# Recognition of a DUF4864 protein by a helical minibinder

The surface covered by the binder had two parts: a helical patch mixing hydrophobic and charged side chains, and a neighbouring set of strands bearing tyrosines and arginines. It belonged to a DUF4864 domain-containing protein from Hyphomicrobiales.

Target sequence: MMMSMRIGVALFLTAGLLAAPAMAQQDVKTEVAGLAKDVIEQQIAAFLNDDATTAYSFASPEIKSVFPNAERFFEMVKKSYGPVYRPGNYAFGRHQVSPDGTVAYQEVLISAPDGKDWAVYYELKRQRDGQFAINGVRIKRETNSQGI

Starting binder, 81 residues: MSEEFTDKELLWIGYNLFSGYLQTGFPIDNLTKEEIKEKAEEFKEYFLEAIGQDIDIDKLFDKVLDEVIKEIEEEKKEENQ

Predicted starting complex, target first:
């Protein structure tokens, strides 16, 4: 059975949380969304400053197990995630938060300097120290002429 | 910069970039297996250009497709329950 929080269907369930009124659940969602946005902003700023060490510090243990140092991680971002490495303008879009507040999904809308538009979908996971780390980044070109 | 990506790195990059290519929003539940395979063939050339290293793209994407199709089929089972 797929247990991925990216499905998002469980995020609309309020009936299973006997001690979690709708306002309390909304306060958690808002707080988590804010924390996720802060992490994403700091990582983008690190990319803009070519600060591989800081950018890598926001990556989850899962990503670090695949890319074992900041140099390998930064090379991957430059080669495969150009719209995030050098965004022109960006804005935060939709977000979702898991019912237990441990996983955040954040859409980022990027207008690249070359005039192409992208939707970027971040998955962040809360770590044992309470900080969120980026665990997945999916990019999609947003025009009908997505000539990938 | 001259060091090639490992198989583990390539699988992670391939899965995430291809999943993004398929994504119309958060879920990607509207595609058949045949449509996903067709889109993978379109995506392979883009992926090779982006990575810039000599790889067995078909072998890599066999693994990428397995992971993507598995995730989509599990999502469909949850929706039907």

All structures and effects on binding were computed predictions, and none was measured. Each candidate was made from, and compared with, the best design so far, called the template. Residues belong to the binder unless assigned to the target.

At the start, Trp12 and Ile13 of helix 1 lay against target Phe67 and Met76, Glu9 paired with target Arg72, and Phe26 reached from a loop to the target's strands.

## 1. Ala50Ile

Ala50Ile was made in helix 2, and the predicted outcome was a large improvement in binding. Alanine had only grazed target Lys79, whereas isoleucine rested against target Ser80. The larger side chain probably filled spare room, outweighing a lost backbone hydrogen bond from Glu3 to target Arg72. This candidate became the template.

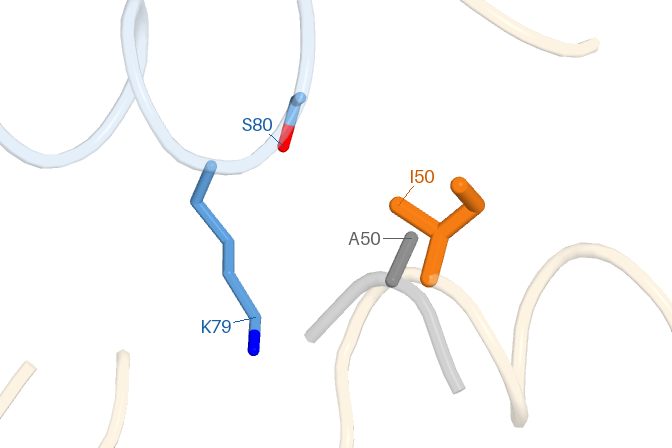
Ala50Ile beside target Lys79 and Ser80, with the old side chain gray, the new one orange and target residues blue. Here and below, any dashes link polar atoms that lie close in one sampled model; the text follows the consensus of the predictions, so the two can differ.

## 2. Leu17Phe and Asp29Thr

With Leu17Phe and Asp29Thr, the binder was expected to bind more tightly, and both were kept. In helix 1, phenylalanine retained leucine's contacts with target Tyr81 and Ile139 and added target Ser80, while Asn16 gained a hydrogen bond to the backbone of target Val137. Loop position 29 had no lasting contact in either form. Neither substitution could be credited alone.

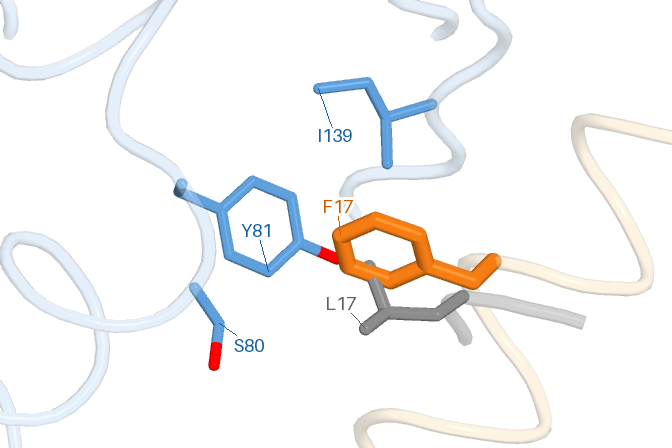
Leu17Phe with target Ser80, Tyr81 and Ile139.

## 3. Phe17Ser and Gln53Arg

The candidate carrying Phe17Ser and Gln53Arg was predicted to be strongly affinity-reducing. Serine scarcely reached target Tyr81 and Ile139, and the binder shifted on the surface. Since loop position 53 made no stable contact before or after, loss of hydrophobic bulk at position 17 was the likelier cause.

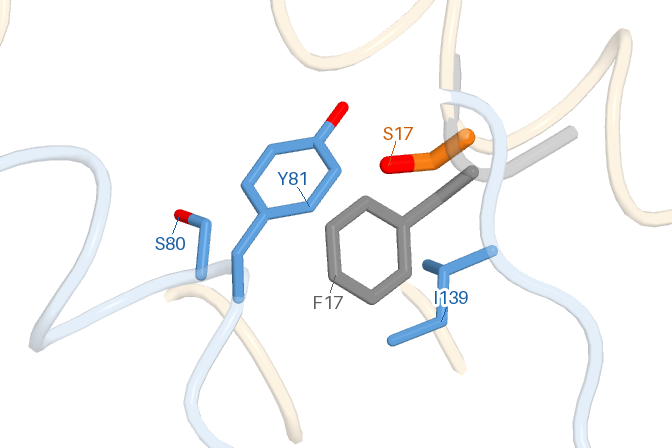
Phe17Ser with target Ser80, Tyr81 and Ile139.

## 4. Ser19Lys, Glu78Leu and Glu79Phe

The binder bearing Ser19Lys, Glu78Leu and Glu79Phe outperformed the template in the prediction and replaced it. Neither glutamate in helix 3 had engaged the target. Now Leu78 met target Ser98 and Pro99, and Phe79 covered target Gln96, Val97, Ser98 and Tyr105. Lys19 in helix 1 stayed against target Arg138 despite their like charges, and Gln23 gained a hydrogen bond to that arginine. The new nonpolar packing plausibly drove the gain, although it was not tested separately.

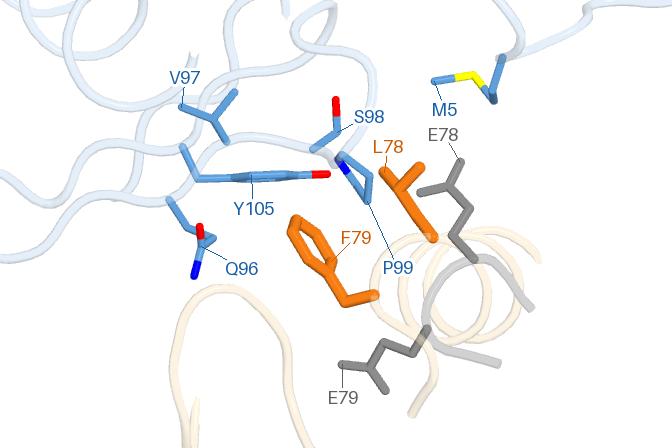
Glu78Leu and Glu79Phe near target Gln96 to Pro99 and Tyr105, with the old binder laid onto the new pose.

## 5. Glu9His and Gly20Tyr

Glu9His and Gly20Tyr, applied to helix 1, yielded a far looser binder in the prediction. The candidate could not be placed reliably, so only the old contacts offered clues. Histidine removed the charge that paired with target Arg72, and tyrosine may have been too large where glycine had skimmed target Arg138, Ile139 and Lys140.

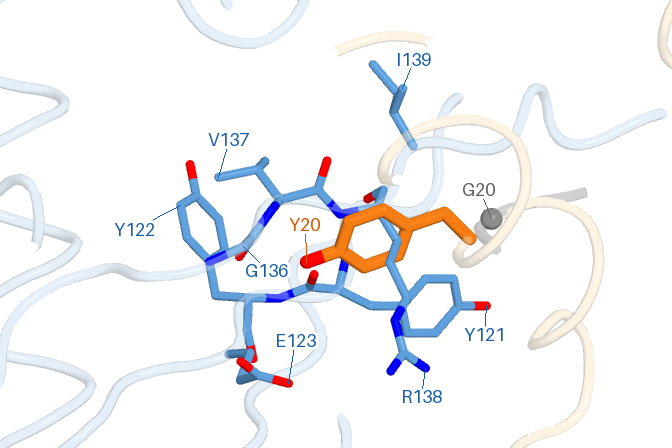
Gly20Tyr laid onto the template's pose, near target Tyr121 to Glu123 and Gly136 to Ile139.

## 6. Phe5Ile and Phe17Lys

Phe5Ile and Phe17Lys were introduced, and predicted binding declined. In the N-terminal loop, isoleucine lost the ring's contacts with target Met76 and Lys79. Lys17 kept phenylalanine's partners and added a hydrogen bond to the backbone of target Ser80, but Asn16 let go of target Val137. Either the lost packing or a charge among largely nonpolar neighbours could have been responsible.

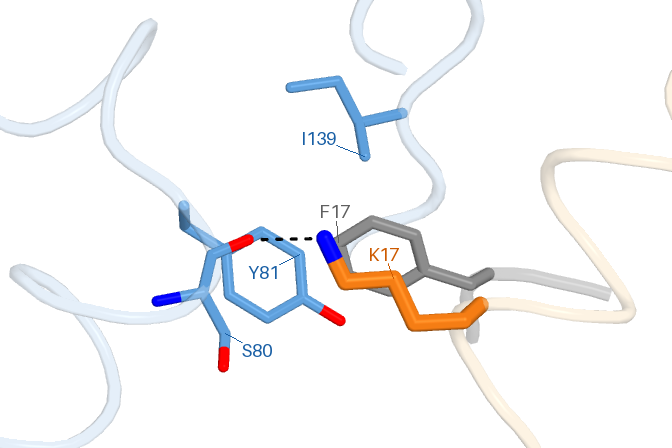
Phe17Lys with target Ser80, Tyr81 and Ile139.

## 7. Phe5Ser and Asn16Ser

With Phe5Ser and Asn16Ser, the binder was expected to bind less tightly. Ser16 was well connected, hydrogen bonding to target Tyr81 and to the target backbone at Val137 and Ile139. However, Ser5 gave up target Met76 and Lys79, and Phe17 lost target Ser80. The added polar bonds apparently did not repay the lost packing.

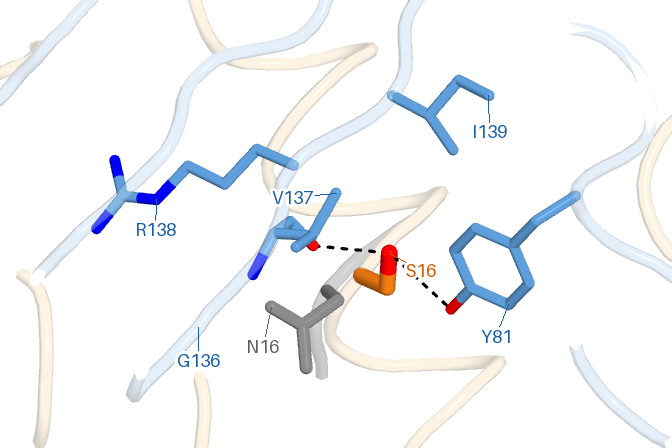
Asn16Ser with target Tyr81 and Gly136 to Ile139.

## 8. Lys8Asn and Glu9Val

The combination of Lys8Asn and Glu9Val was computed to be strongly affinity-reducing. In helix 1, Lys8 had hydrogen bonded to the backbone of target Ser65 and leaned on target Val66, while Glu9 had touched target Phe67 and formed the salt bridge to target Arg72. Neither replacement held a contact, suggesting that this edge needed long, charged side chains.

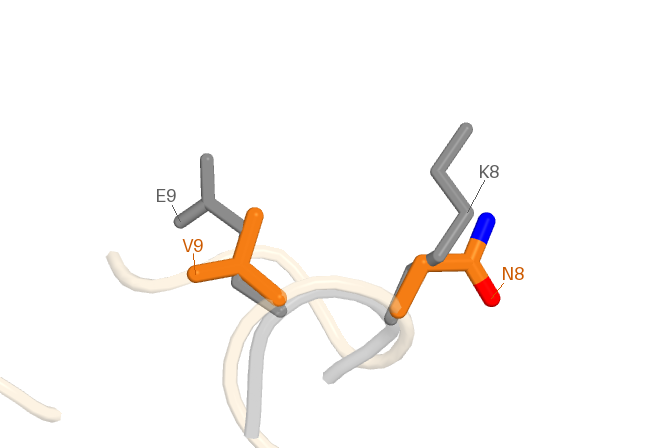
Lys8Asn and Glu9Val, with the old binder laid onto the new pose and no target residue near enough to draw.

## 9. Ser2Asn and Pro27Tyr

The binder bearing Ser2Asn and Pro27Tyr was predicted to underperform the template. Position 2 remained peripheral. Pro27 had nestled against target Gln96 and Tyr105, with a backbone hydrogen bond to target Arg138, and tyrosine kept none of this. Gln23 also lost contacts, so proline may have helped to shape their shared loop.

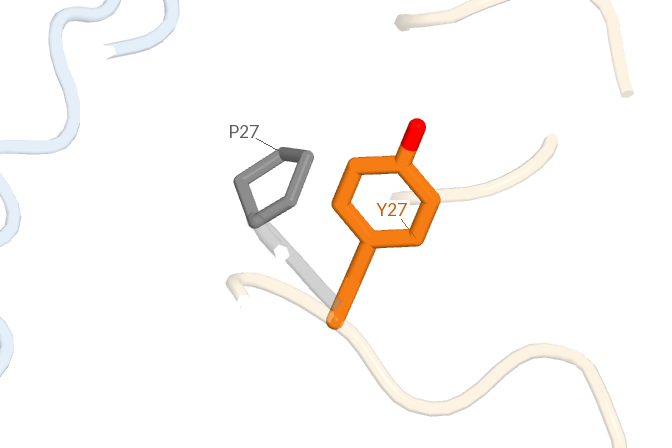
Pro27Tyr, with the old binder laid onto the new pose and no target residue within drawing range.

## 10. Tyr15Lys and Phe79Leu

Tyr15Lys and Phe79Leu yielded a binder modelled as tighter, which became the template. In helix 1, Tyr15 had no longer been engaging the target, whereas Lys15 just reached target Glu62, perhaps adding electrostatic attraction. Leu79 kept only target Ser98 and Tyr105, but Leu78 gained target Val103 and Phe26 gained target Gln106. The smaller side chain may have let the binder settle onto the strands, though the two effects were not separated.

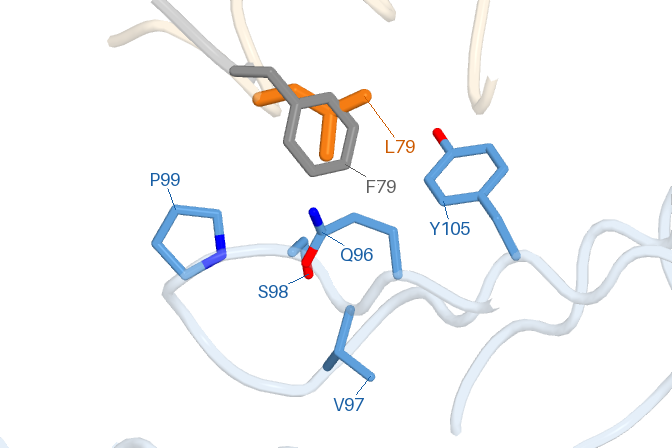
Phe79Leu with target Gln96 to Pro99 and Tyr105.

## 11. Phe17Leu

Phe17Leu was made alone, and predicted binding was essentially unchanged, so the template stood. Leucine held target Tyr81 and Ile139, while Ile50 took up the contact with target Ser80. An aromatic ring thus seemed unnecessary in this setting, a caution against attributing the gain in candidate 2 to phenylalanine alone.

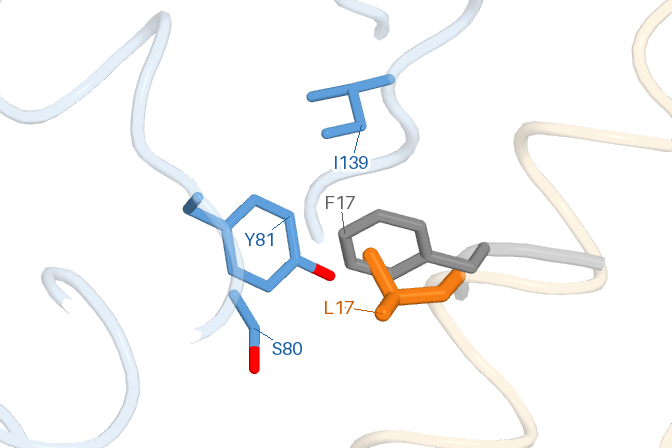
Phe17Leu with target Ser80, Tyr81 and Ile139.

## 12. Glu4Gln

With Glu4Gln, the binder was expected to bind about as tightly, and the template was retained. This loop residue lost its backbone hydrogen bond to target Arg72 and only brushed target Lys79. Glu3 gained a backbone hydrogen bond to that lysine, possibly in compensation.

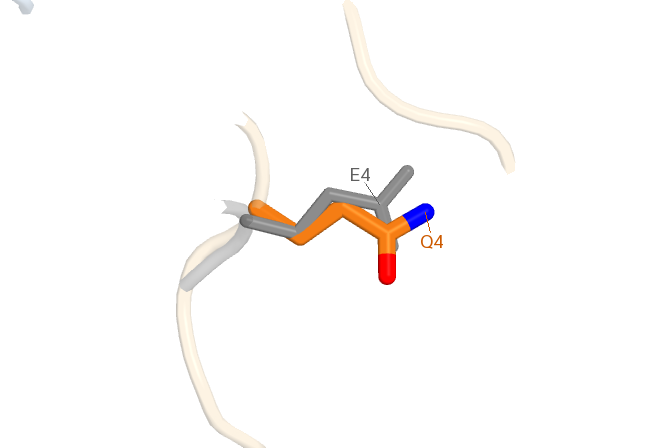
Glu4Gln, with no target residue close enough to be shown.

## 13. Ser2Tyr and Phe5Met

The candidate with Ser2Tyr and Phe5Met was predicted to be roughly affinity-neutral and was not adopted. Position 2 still grazed target Glu75. Methionine traded the ring's packing for glancing contacts with target Arg72, Lys79 and Ser80. The contacts did not explain this tolerance, which weakened the case for blaming earlier declines solely on the loss of Phe5.

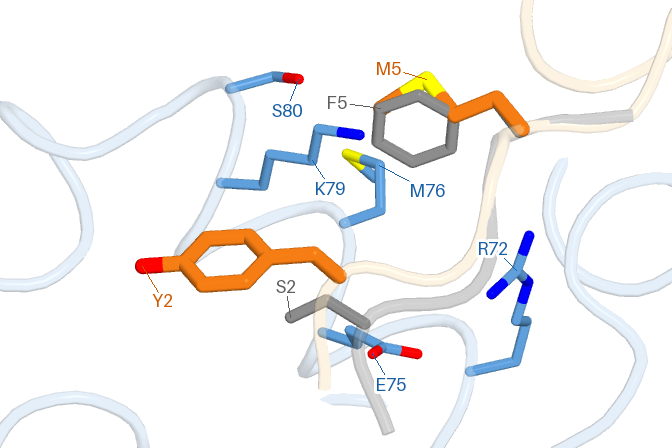
Ser2Tyr and Phe5Met with target Arg72, Glu75, Met76, Lys79 and Ser80.

## 14. Glu3Ser

The binder bearing Glu3Ser performed like the template in the prediction and did not replace it. Glutamate had hovered near target Arg72, Glu75 and Lys79, and serine made a backbone hydrogen bond to the lysine. The side chain at this loop position appeared to matter little.

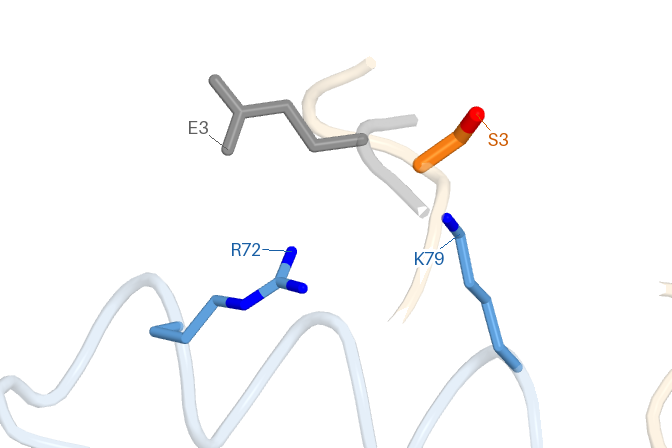
Glu3Ser with target Arg72 and Lys79.

## 15. Phe5Arg, Pro27Leu and Leu79Asn

Phe5Arg, Pro27Leu and Leu79Asn together yielded a binder predicted to be looser. Arg5 hydrogen bonded to target Ser80 but brought positive charge close to target Lys79. Leu27 kept target Tyr105 and lost target Gln96. Asn79 exchanged packing against target Ser98 for hydrogen bonds to target Gln96 and Tyr105. Any of the three could have contributed.

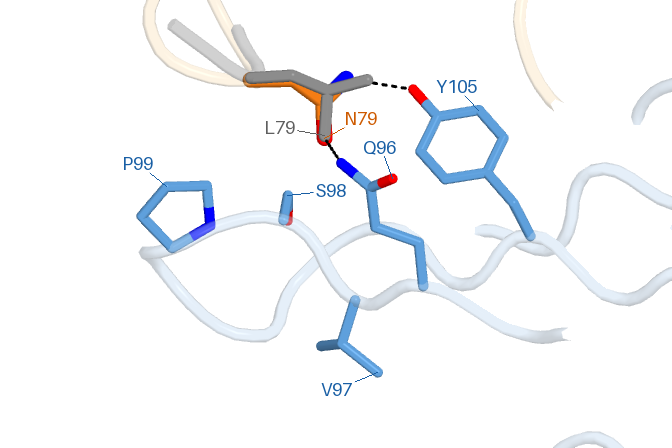
Leu79Asn with target Gln96 to Pro99 and Tyr105.

## 16. Phe5Ile, Asn16Arg and Gly20Phe

Phe5Ile, Asn16Arg and Gly20Phe were introduced, and predicted binding declined steeply. No dependable arrangement of the complex emerged. Positions 16 and 20 had faced the target strand from Val137 to Lys140, where bulky replacements probably lacked room. As in candidate 5, an aromatic ring at position 20 was a suspected but unproven cause.

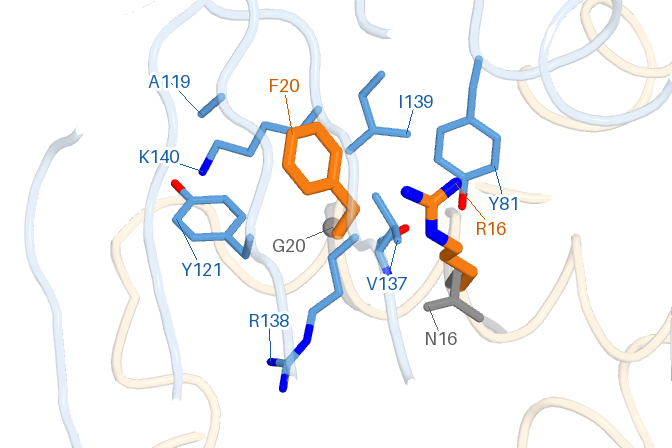
Asn16Arg and Gly20Phe laid onto the template's pose, near target Tyr81, Tyr121 and Val137 to Lys140.

## What the target favored

The best design was candidate 10, predicted to bind far better than the start. It carried Tyr15Lys, Leu17Phe, Ser19Lys, Asp29Thr, Ala50Ile, Glu78Leu and Glu79Leu.

Final binder: MSEEFTDKELLWIGKNFFKGYLQTGFPITNLTKEEIKEKAEEFKEYFLEIIGQDIDIDKLFDKVLDEVIKEIEEEKKLLNQ

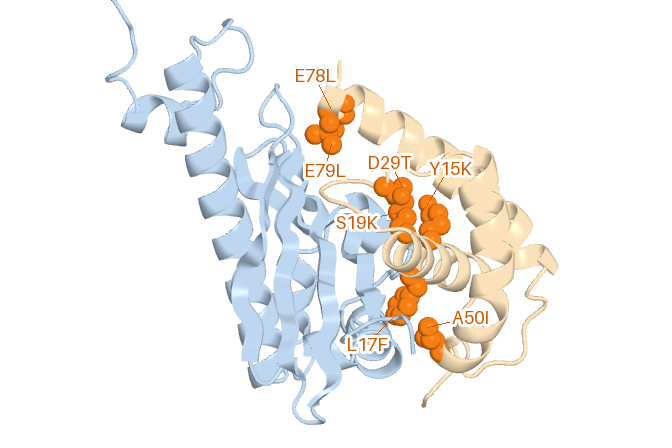
The final complex, with the target pale blue, the binder pale orange and side chains that differ from the start as orange spheres.

On the helical patch, the predictions favored hydrophobic Trp12 and Ile13, which were never varied, bordered by Lys8 and Glu9 reaching target Ser65 and Arg72. They also favored phenylalanine or leucine at position 17 and isoleucine at 50, the only gain traced to a single substitution. Along the strands, they favored compact Asn16 and Gly20, a loop presenting Gln23, aromatic Phe26 and rigid Pro27, and leucines at 78 and 79.

Positions 2 to 4 tolerated change, and position 5 accepted phenylalanine or methionine. Judging from combined substitutions, the predictions disfavored bulk at 20, small polar or charged residues at 17, replacement of Pro27, and loss of the charged pair at 8 and 9. Candidates that gained hydrogen bonds while giving up nonpolar packing were repeatedly predicted to bind less well.